Q: The target is the Type II toxin-antitoxin system HicA family toxin from Bacillales, and the binder is a nanobody. What are the two sequences, and where do the verdicts come from?

A: Target: MGKQRTVREVIKALKKAGFVESPNHGNGTSHRRYISSTDPTKYADISVHGLGDTIAKGTLKSIERQSGVNLYPRLSLPLTS
Starting nanobody, numbered sequentially along the chain: QVQLQESGGGLVQAGGSLRLTCALSERSSSILIMGWFRQPPGKEREFVASLFTSTGSTHYTDSVKGRFTISRDNAENTLYLQMNSLKTEDTAVYYCAAAVDPRGSTGPPSTYWGQGTQVTVSS

Structure prediction before any mutation:
Amino acid sequence: MGKQRTVREVIKALKKAGFVESPNHGNGTSHRRYISSTDPTKYADISVHGLGDTIAKGTLKSIERQSGVNLYPRLSLPLTS
Amino acid sequence: QVQLQESGGGLVQAGGSLRLTCALSERSSSILIMGWFRQPPGKEREFVASLFTSTGSTHYTDSVKGRFTISRDNAENTLYLQMNSLKTEDTAVYYCAAAVDPRGSTGPPSTYWGQGTQVTVSS
Repeated sequence: MGKQRTVREVIKALKKAGFVESPNHGNGTSHRRYISSTDPTKYADISVHGLGDTIAKGTLKSIERQSGVNLYPRLSLPLTS
Repeated sequence: QVQLQESGGGLVQAGGSLRLTCALSERSSSILIMGWFRQPPGKEREFVASLFTSTGSTHYTDSVKGRFTISRDNAENTLYLQMNSLKTEDTAVYYCAAAVDPRGSTGPPSTYWGQGTQVTVSS
């Protein structure tokens, strides 16, 4: 079963991978941008209305493409075969 | 457009020190990240260190932690890399880079590179 990810979990994963929030994005909206400290061509654009909100699977895949961060292995438990 | 010019490279013995300098053509709040990358002989360009202009926070690749320090002089619009305890594996062309993300931009961030400066560490 695929796990859903919350906005909080995605932001945490991006920060662990060395991304930081751009202060130059958002323009008074819920839109935020995270940019990689090690490869500035890598970024993630996220709409944040609540940190507990779940992110749609298609949006998670888009974030993975933009950022190069794998968002699923960090939620895996090792107990299944 | 941001133009970057590196200087300070050269030949140095292992255990020695060098300070690299990167002059940026303009100062702008749109420059979010400044950094150093290197390309060792016959290898791909790799990350060395970065500095976020908004917070001043820094990041380093593991092999240089404790030996290299990235810093910035806002008044001179200059980025530095202080390299101490140099090793032969630090031999590379070093590149300065800047990531630009203008306020209100809808497109992806842009990265600008300098032309590189050679650092050679002899044993």
Structures and outcomes alike are computed, not measured: each effect comes from comparing how a structure prediction model rates the interfaces of two designs.

Q: Take leucine in place of Asp101, in the nanobody's CDR3. What happens?

A: This mutant is a much poorer predicted binder than the starting design, which stays the current lead. In the lead, the Asp101 side chain hydrogen-bonds to the target's Ser22 and forms a salt bridge with its Arg33, while the Asp101 backbone hydrogen-bonds to the target's Asn24. The model finds no reliable placement for Leu101, so its own contacts can't be read. A likely reason for the loss is that leucine has neither the charge to pair with Arg33 nor the polarity to bond with Ser22.

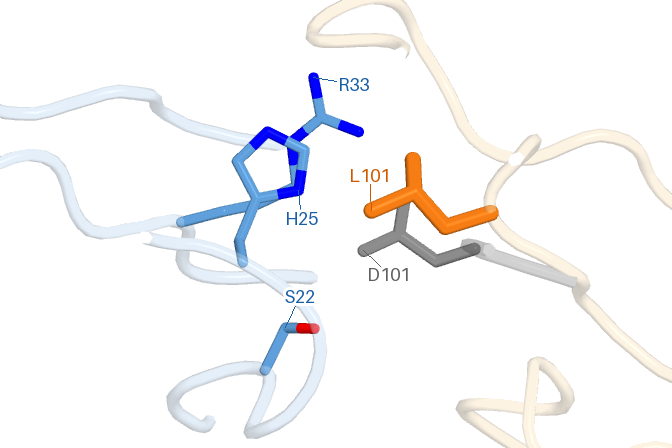
Leucine in place of Asp101, laid onto the earlier design's pose, with the old side chain in gray, the new one in orange and the target's Ser22, His25 and Arg33 in blue. Throughout, dashed lines are the polar contacts of just the one model drawn; the text goes by what most predictions agree on, which may be fewer bonds.

Q: Next, a double mutant: glycine in place of Ser29 in CDR1, and lysine in place of Ser105 in CDR3.

A: Predicted affinity is essentially unchanged, and the current lead stays. Ser29 gives up a backbone hydrogen bond to the target's Asn24, and Gly29 has no steady contact with the target. At 105 the backbone hydrogen bond to the target's His25 survives the change, which may be why a lysine is tolerated there: the contact doesn't depend on the side chain. Nearby, the binder's Leu32 shifts from the target's Pro23 toward Ile35, and Asp101 swaps its backbone bond to Asn24 for packing against His25. With two mutations together, a small gain from one could be hiding a small loss from the other.

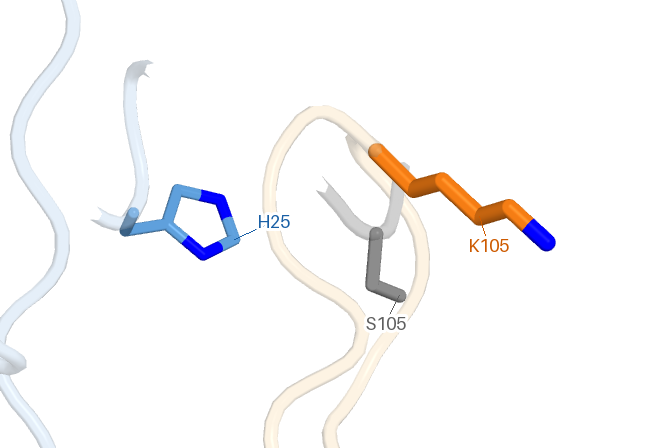
Lysine in place of Ser105, near the target's His25.

Q: Asparagine in place of Ser29, together with lysine in place of Pro109, near the end of CDR3?

A: By the model, this mutant is far less likely to bind, so the lead is kept. Pro109 normally packs against the target's Ile35 and Tyr43, and Ser29 makes its backbone bond to Asn24. Neither new residue is placed with confidence, so the contacts that replace these are unknown. One plausible factor is that lysine brings a positive charge to a spot beside nonpolar Ile35, but this pair alone can't say which mutation does the harm.

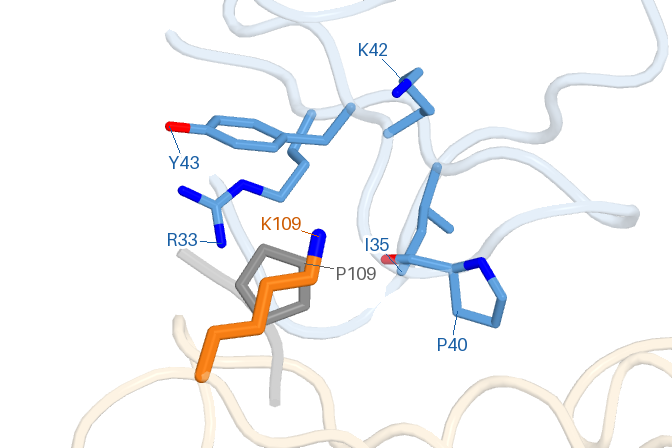
Lysine in place of Pro109, laid onto the earlier design's pose, with the target's Arg33, Ile35, Pro40, Lys42 and Tyr43.

Q: What about tyrosine in place of Phe52 in CDR2, with isoleucine in place of Arg103 in CDR3?

A: The model sees no real difference from the current lead, which therefore stands. Tyr52 still packs against the target's Val20 and adds a side-chain hydrogen bond to the backbone of Glu21. Ile103 still packs against Asn24 but loses the hydrogen bond that Arg103 makes to it. The binder's Pro109 also picks up packing against Arg33. One polar contact gained and one lost may roughly cancel, though the pair doesn't show what either mutation does alone.

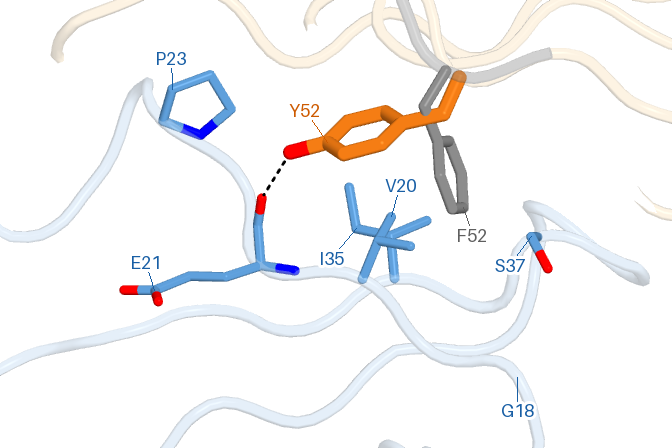
Tyrosine in place of Phe52, with the target's Gly18, Val20, Glu21, Pro23, Ile35 and Ser37.

Q: Back to position 101: glycine in place of Asp101, on its own?

A: It is a poorer predicted binder, and the lead doesn't change. Asp101's hydrogen bond to Ser22 and salt bridge with Arg33 both come from its side chain, and glycine has no side chain to make them. The model isn't sure where Gly101 sits, so the fate of the backbone bond to Asn24 is unclear. As with leucine, the probable cost is the missing negative charge opposite Arg33.

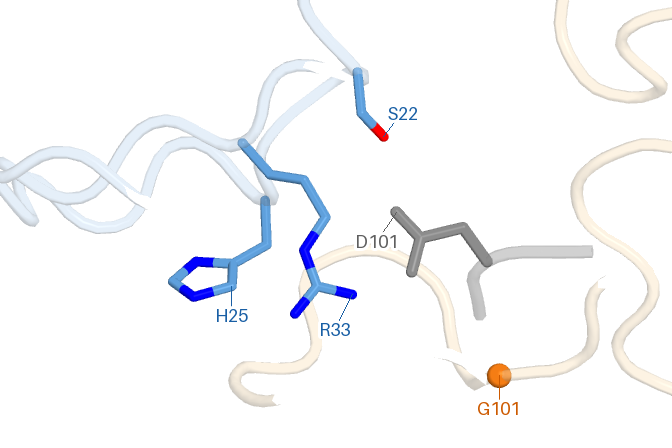
Glycine in place of Asp101, with the target's Ser22, His25 and Arg33.

Q: Serine in place of Asp101, plus arginine in place of Pro109?

A: This double mutant is expected to reduce affinity sharply, and it is set aside. Neither Ser101 nor Arg109 gets a trustworthy placement. Serine is polar but uncharged, so it can't replace the salt bridge with Arg33. Arg109 takes the place of a proline that packs on Ile35 and Tyr43, and adds positive charge in the same neighborhood as Arg33. How the loss divides between the two mutations is unknown.

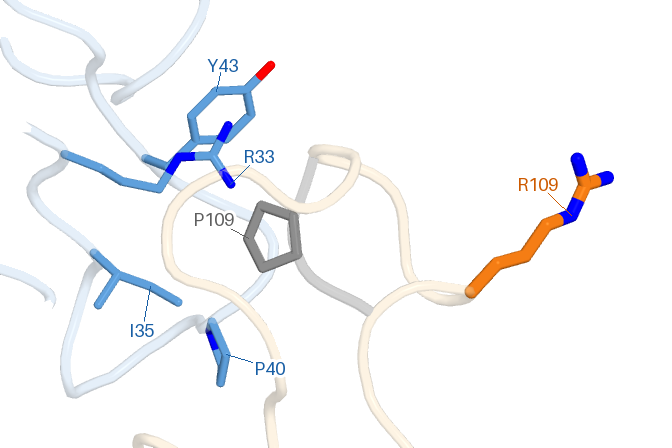
Arginine in place of Pro109, laid onto the earlier design's pose, with the target's Arg33, Ile35, Pro40 and Tyr43.

Q: And lysine in place of Pro109, with nothing else altered?

A: Predicted affinity falls heavily, and the current lead holds. This isolates the change seen earlier alongside Asn29: Lys109 is enough by itself for a large loss, although what Asn29 adds remains unknown. The side chain's position is again uncertain. The likely explanation is that a charged lysine is a poor substitute for a proline packed on Ile35 and Tyr43, especially with positively charged Arg33 close by.

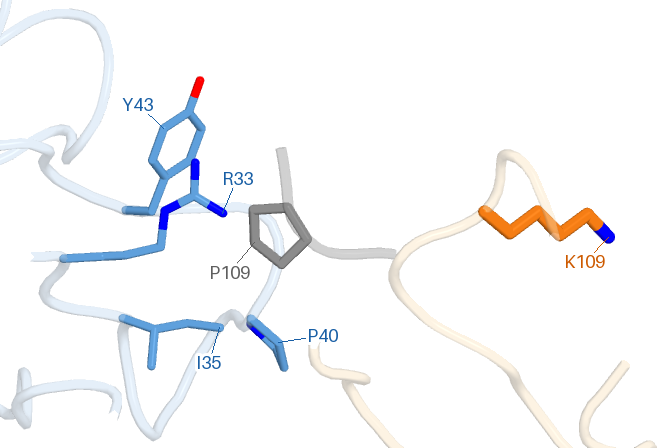
Lysine in place of Pro109 alone, laid onto the earlier design's pose, with the target's Arg33, Ile35, Pro40 and Tyr43.

Q: Now lysine in place of Leu32 in CDR1, with valine in place of Thr111 at the end of CDR3.

A: This mutant is a better predicted binder and becomes the current lead. Leu32 only packs against the target's Ser22 and Pro23. Lys32 keeps the packing on Pro23 and adds side-chain hydrogen bonds to Ser22 and to the backbone of Pro23. Val111 packs against Pro40, where Thr111 makes only slight contact. The binder's Gly104 gains a backbone-to-backbone hydrogen bond with His25, while Asp101 loses its backbone bond to Asn24. A polar side chain probably suits the exposed polar groups around Ser22, but the credit can't be split between the two mutations.

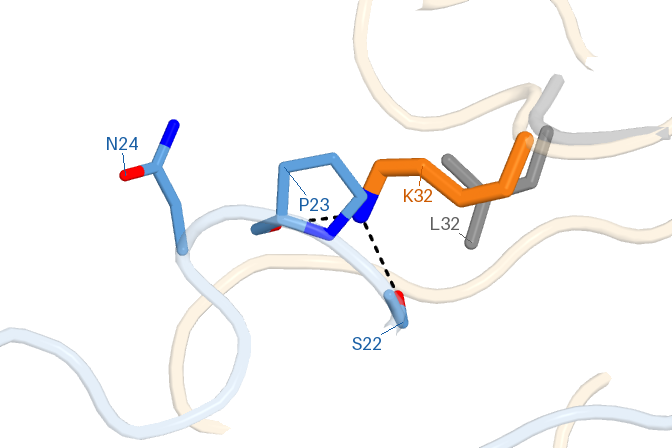
Lysine in place of Leu32, with the target's Ser22, Pro23 and Asn24.

Q: On that new lead, asparagine in place of Asp101 and serine in place of Gly104?

A: It is less likely to bind, by the model, so the lead with Lys32 and Val111 stays. There, Asp101 hydrogen-bonds to Ser22 and His25, pairs with Arg33 and packs on Ile35. Asn101 is close in size but uncharged, and makes only faint contact with those residues. Ser104 loses the backbone bond to His25, and Lys32 loses its contacts with Ser22 and Pro23. The missing charge at 101 is a reasonable suspect, with Ser104 possibly contributing.

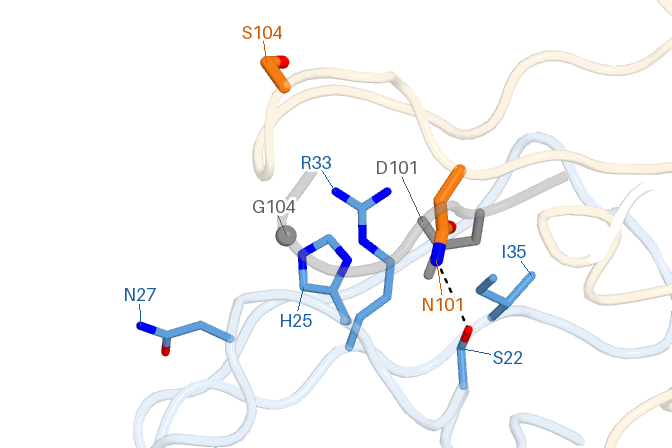
Asparagine in place of Asp101 and serine in place of Gly104, with the target's Ser22, His25, Asn27, Arg33 and Ile35.

Q: Proline in place of Arg103, in the middle of CDR3?

A: This single mutation is expected to enhance affinity, and the mutant takes over as the current lead. In the previous lead, Arg103 hydrogen-bonds to the target's Asn27 and packs against it; Pro103 keeps only the packing. Losing a hydrogen bond doesn't explain a gain, so the contacts leave the reason open. At most, they suggest that arginine's charge isn't needed beside an uncharged asparagine.

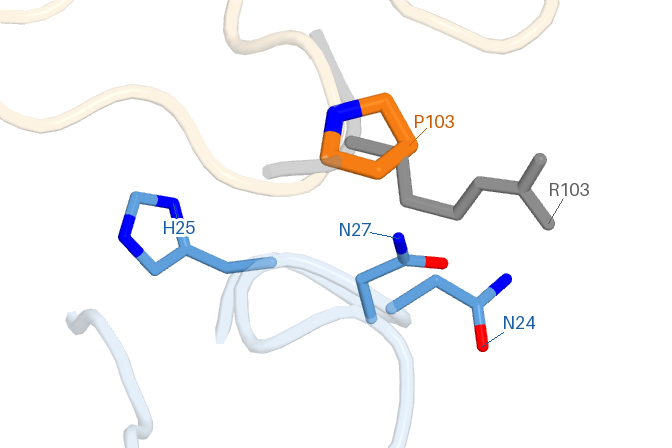
Proline in place of Arg103, with the target's Asn24, His25 and Asn27.

Q: Then valine in place of Pro103, with threonine in place of Ser105?

A: Predicted affinity drops, and Pro103 stays in the lead. Val103 actually touches more of the target, packing on Asn24 as well as Asn27, and Thr105 keeps the backbone hydrogen bond to His25. The one listed loss is Asp101's packing against His25. That seems thin as an explanation, and the two mutations aren't separated, so the cause is unresolved.

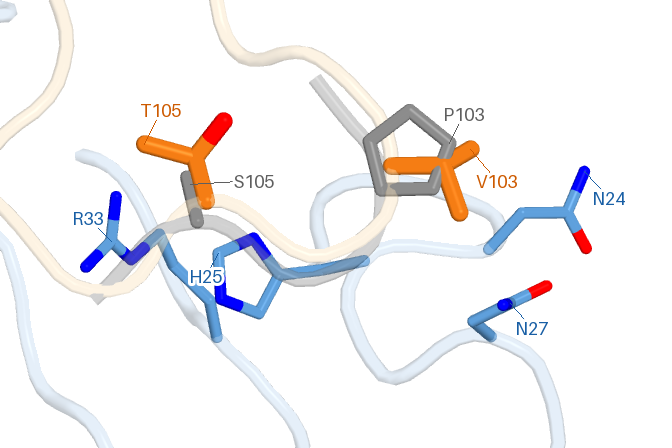
Valine in place of Pro103 and threonine in place of Ser105, with the target's Asn24, His25, Asn27 and Arg33.

Q: Tyrosine in place of Pro102, also in CDR3?

A: There is no meaningful change in predicted affinity, so the lead is retained. Pro102 only grazes His25, and so does Tyr102. The larger aromatic ring finds no new partner, which fits a neutral result. Some neighboring contacts do fade: Lys32 loses its hydrogen bond to Ser22 and its packing on Pro23, and Asp101 its packing on His25. The model's verdict doesn't register these as a net cost.

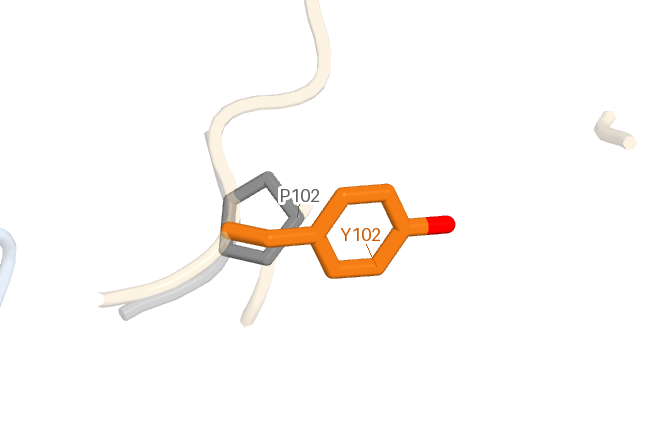
Tyrosine in place of Pro102, with no target residue close enough to be drawn.

Q: Aspartate in place of Ser105?

A: This is a much poorer predicted binder, and the current lead is untouched. Asp105 keeps the backbone hydrogen bond to His25 and even packs against that residue, so the damage isn't visible at 105 itself. Elsewhere, Lys32 loses all its listed contacts with Ser22 and Pro23, while Ile33 and His59 gain packing on the target's Ser37. A negative charge may be unwelcome here, since lysine at the same position, alongside Gly29, was neutral.

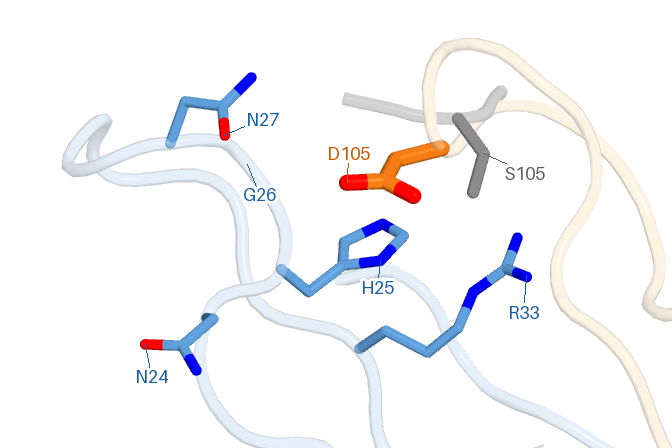
Aspartate in place of Ser105, with the target's Asn24, His25, Gly26, Asn27 and Arg33.

Q: Isoleucine in place of Ser50 in CDR2, with glutamine in place of Asp101?

A: The mutant is far less likely to bind, by the model, and it isn't carried forward. The Ser50 side chain hydrogen-bonds to the backbone of the target's Ser37, which nonpolar isoleucine can't do. Glutamine is polar but uncharged, so the salt bridge from 101 to Arg33 is lost too. Neither new side chain is placed reliably, and the two effects can't be told apart.

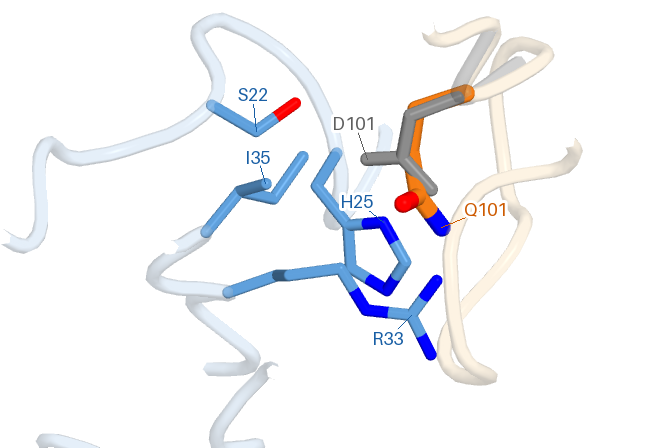
Glutamine in place of Asp101, laid onto the earlier design's pose, with the target's Ser22, His25, Arg33 and Ile35.

Q: Glutamine in place of Lys32, and threonine in place of Gly104?

A: Predicted affinity declines, leaving the lead as it is. Gln32 packs on Pro23 and Ile35 but makes neither of the hydrogen bonds that Lys32 makes, to Ser22 and to the backbone of Pro23. Thr104 loses the backbone bond to His25, just as Ser104 did. Added bulk at 104 may be disturbing that close backbone contact, though the change at 32 could account for some or all of the loss.

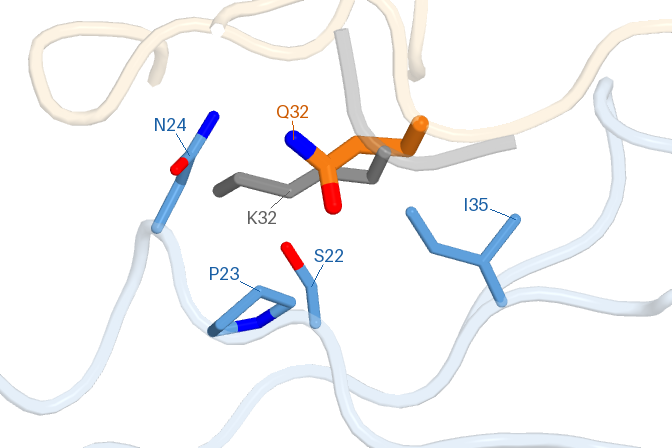
Glutamine in place of Lys32, with the target's Ser22, Pro23, Asn24 and Ile35.

Q: Tyrosine in place of Phe52 again, this time with proline in place of Ser105?

A: Affinity is predicted to fall steeply, and the lead remains. Tyr52 trades packing on Pro23 for packing on Ile35 and Ser37, and keeps Val20. Pro105 loses the backbone hydrogen bond to His25 and packs on His31 instead. Lys32 also loses its contacts with Ser22 and Pro23, despite new packing from His59, Pro102 and Thr106 elsewhere. The lost bond at 105 is a fair suspect, because Tyr52 was neutral in its earlier pairing, but the two aren't isolated here.

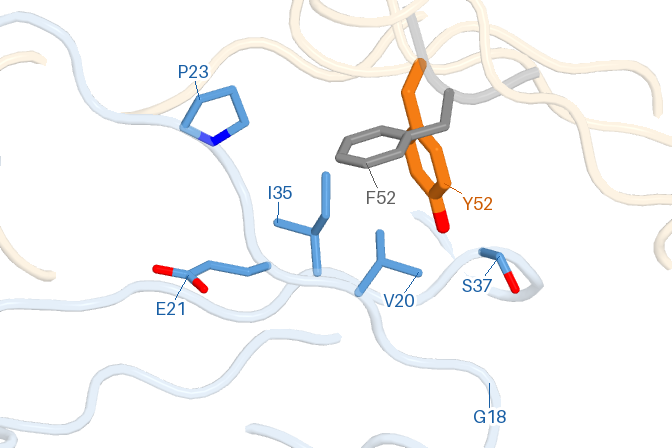
Tyrosine in place of Phe52, with the target's Gly18, Val20, Glu21, Pro23, Ile35 and Ser37.

Q: Methionine in place of Ile33 in CDR1, with leucine in place of Gly107 in CDR3?

A: The model rates this mutant a better binder, and it becomes the current lead. Ile33 packs on the target's Ile35; Met33 reaches Ser37 and Pro40 instead. Leu107 keeps the backbone hydrogen bond to Arg33 that Gly107 makes. Phe52 gains packing on Ile35 and Ser37, and His59 on Ser37, while Asp101 gives up its packing on Ile35. Methionine's longer nonpolar side chain may help cover this surface, but the two mutations share the credit.

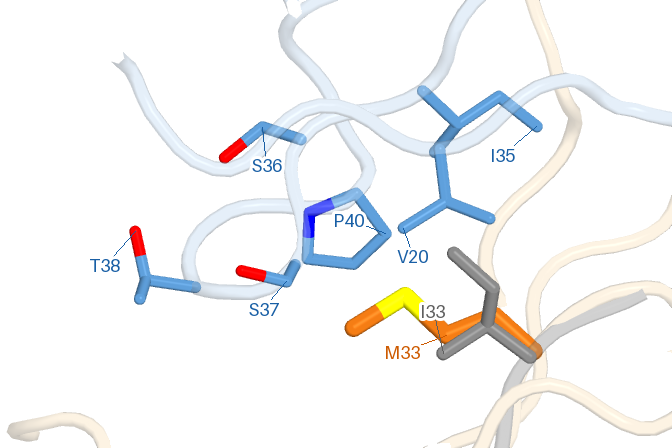
Methionine in place of Ile33, with the target's Val20, Ile35, Ser36, Ser37, Thr38 and Pro40.

Q: On this lead, aspartate in place of Ser54 in CDR2 and phenylalanine in place of Gly104?

A: It is a poorer predicted binder, so the lead with Met33 and Leu107 is kept. Asp54 packs on Pro23 as Ser54 does. Phe104 holds the backbone bond to His25 and adds packing on Gly26 and Asn27, yet Lys32 loses its packing on Pro23, Pro103 on Asn27, and Pro109 on Arg33. A bulky ring at 104 may push its neighbors out of place, though Asp54 could also play a part.

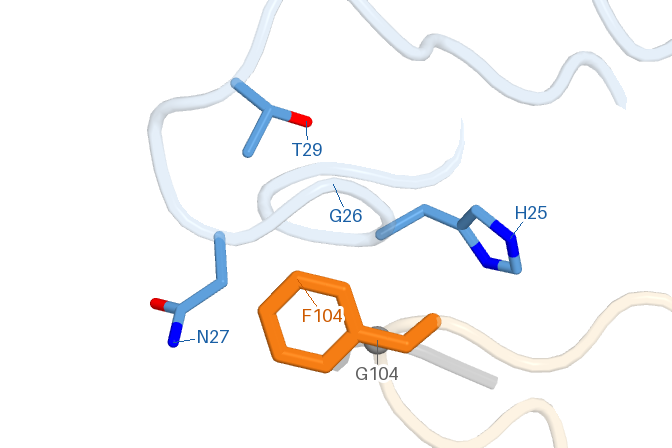
Phenylalanine in place of Gly104, with the target's His25, Gly26, Asn27 and Thr29.

Q: Which design comes out best overall?

A: The lead with Met33 and Leu107, which also carries Lys32, Pro103 and Val111. It is a far better predicted binder than the starting nanobody, though the model is only moderately confident in its interface.
Best design: QVQLQESGGGLVQAGGSLRLTCALSERSSSIKMMGWFRQPPGKEREFVASLFTSTGSTHYTDSVKGRFTISRDNAENTLYLQMNSLKTEDTAVYYCAAAVDPPGSTLPPSVYWGQGTQVTVSS

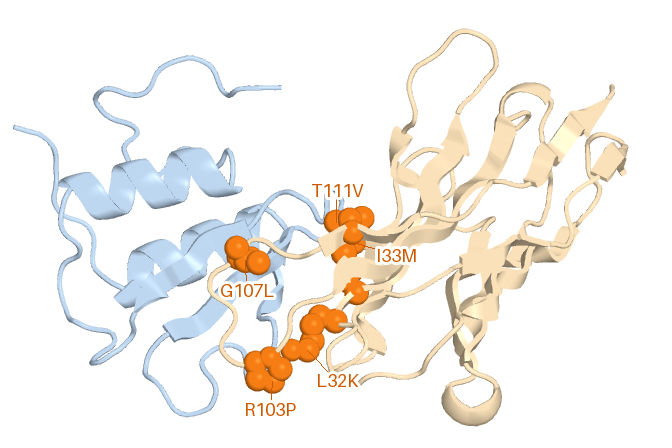
The whole complex, with the target in pale blue, the binder in pale orange and the side chains that differ from the start as orange spheres.

Q: So what does this target want from a binder?

A: The predictions favor a negative charge at 101, facing Arg33 and close to Ser22 and His25. Every replacement tried there does worse, and leucine and glycine do so on their own. At 109 they favor a compact nonpolar residue against Ile35 and Tyr43; lysine alone is costly, and arginine fares badly in company.

Around Ser22 and Pro23, a lysine at 32 looks useful, though it arrives with Val111 and is only challenged alongside Thr104. Small, polar Ser50 suits the backbone of Ser37, but its replacement is tested only together with a change at 101. Nonpolar side chains at 33, 52 and 111 cover Val20, Ile35, Ser37 and Pro40, with Met33 credited only jointly with Leu107.

Next to His25, glycine at 104 seems the safest choice, since serine, threonine and phenylalanine all appear in weaker pairs. At 105 the backbone contact matters more visibly than the side chain: aspartate is best avoided, and proline is suspect. Proline at 103 is favored over arginine for reasons the contacts don't reveal. Position 102 looks tolerant, at least of tyrosine.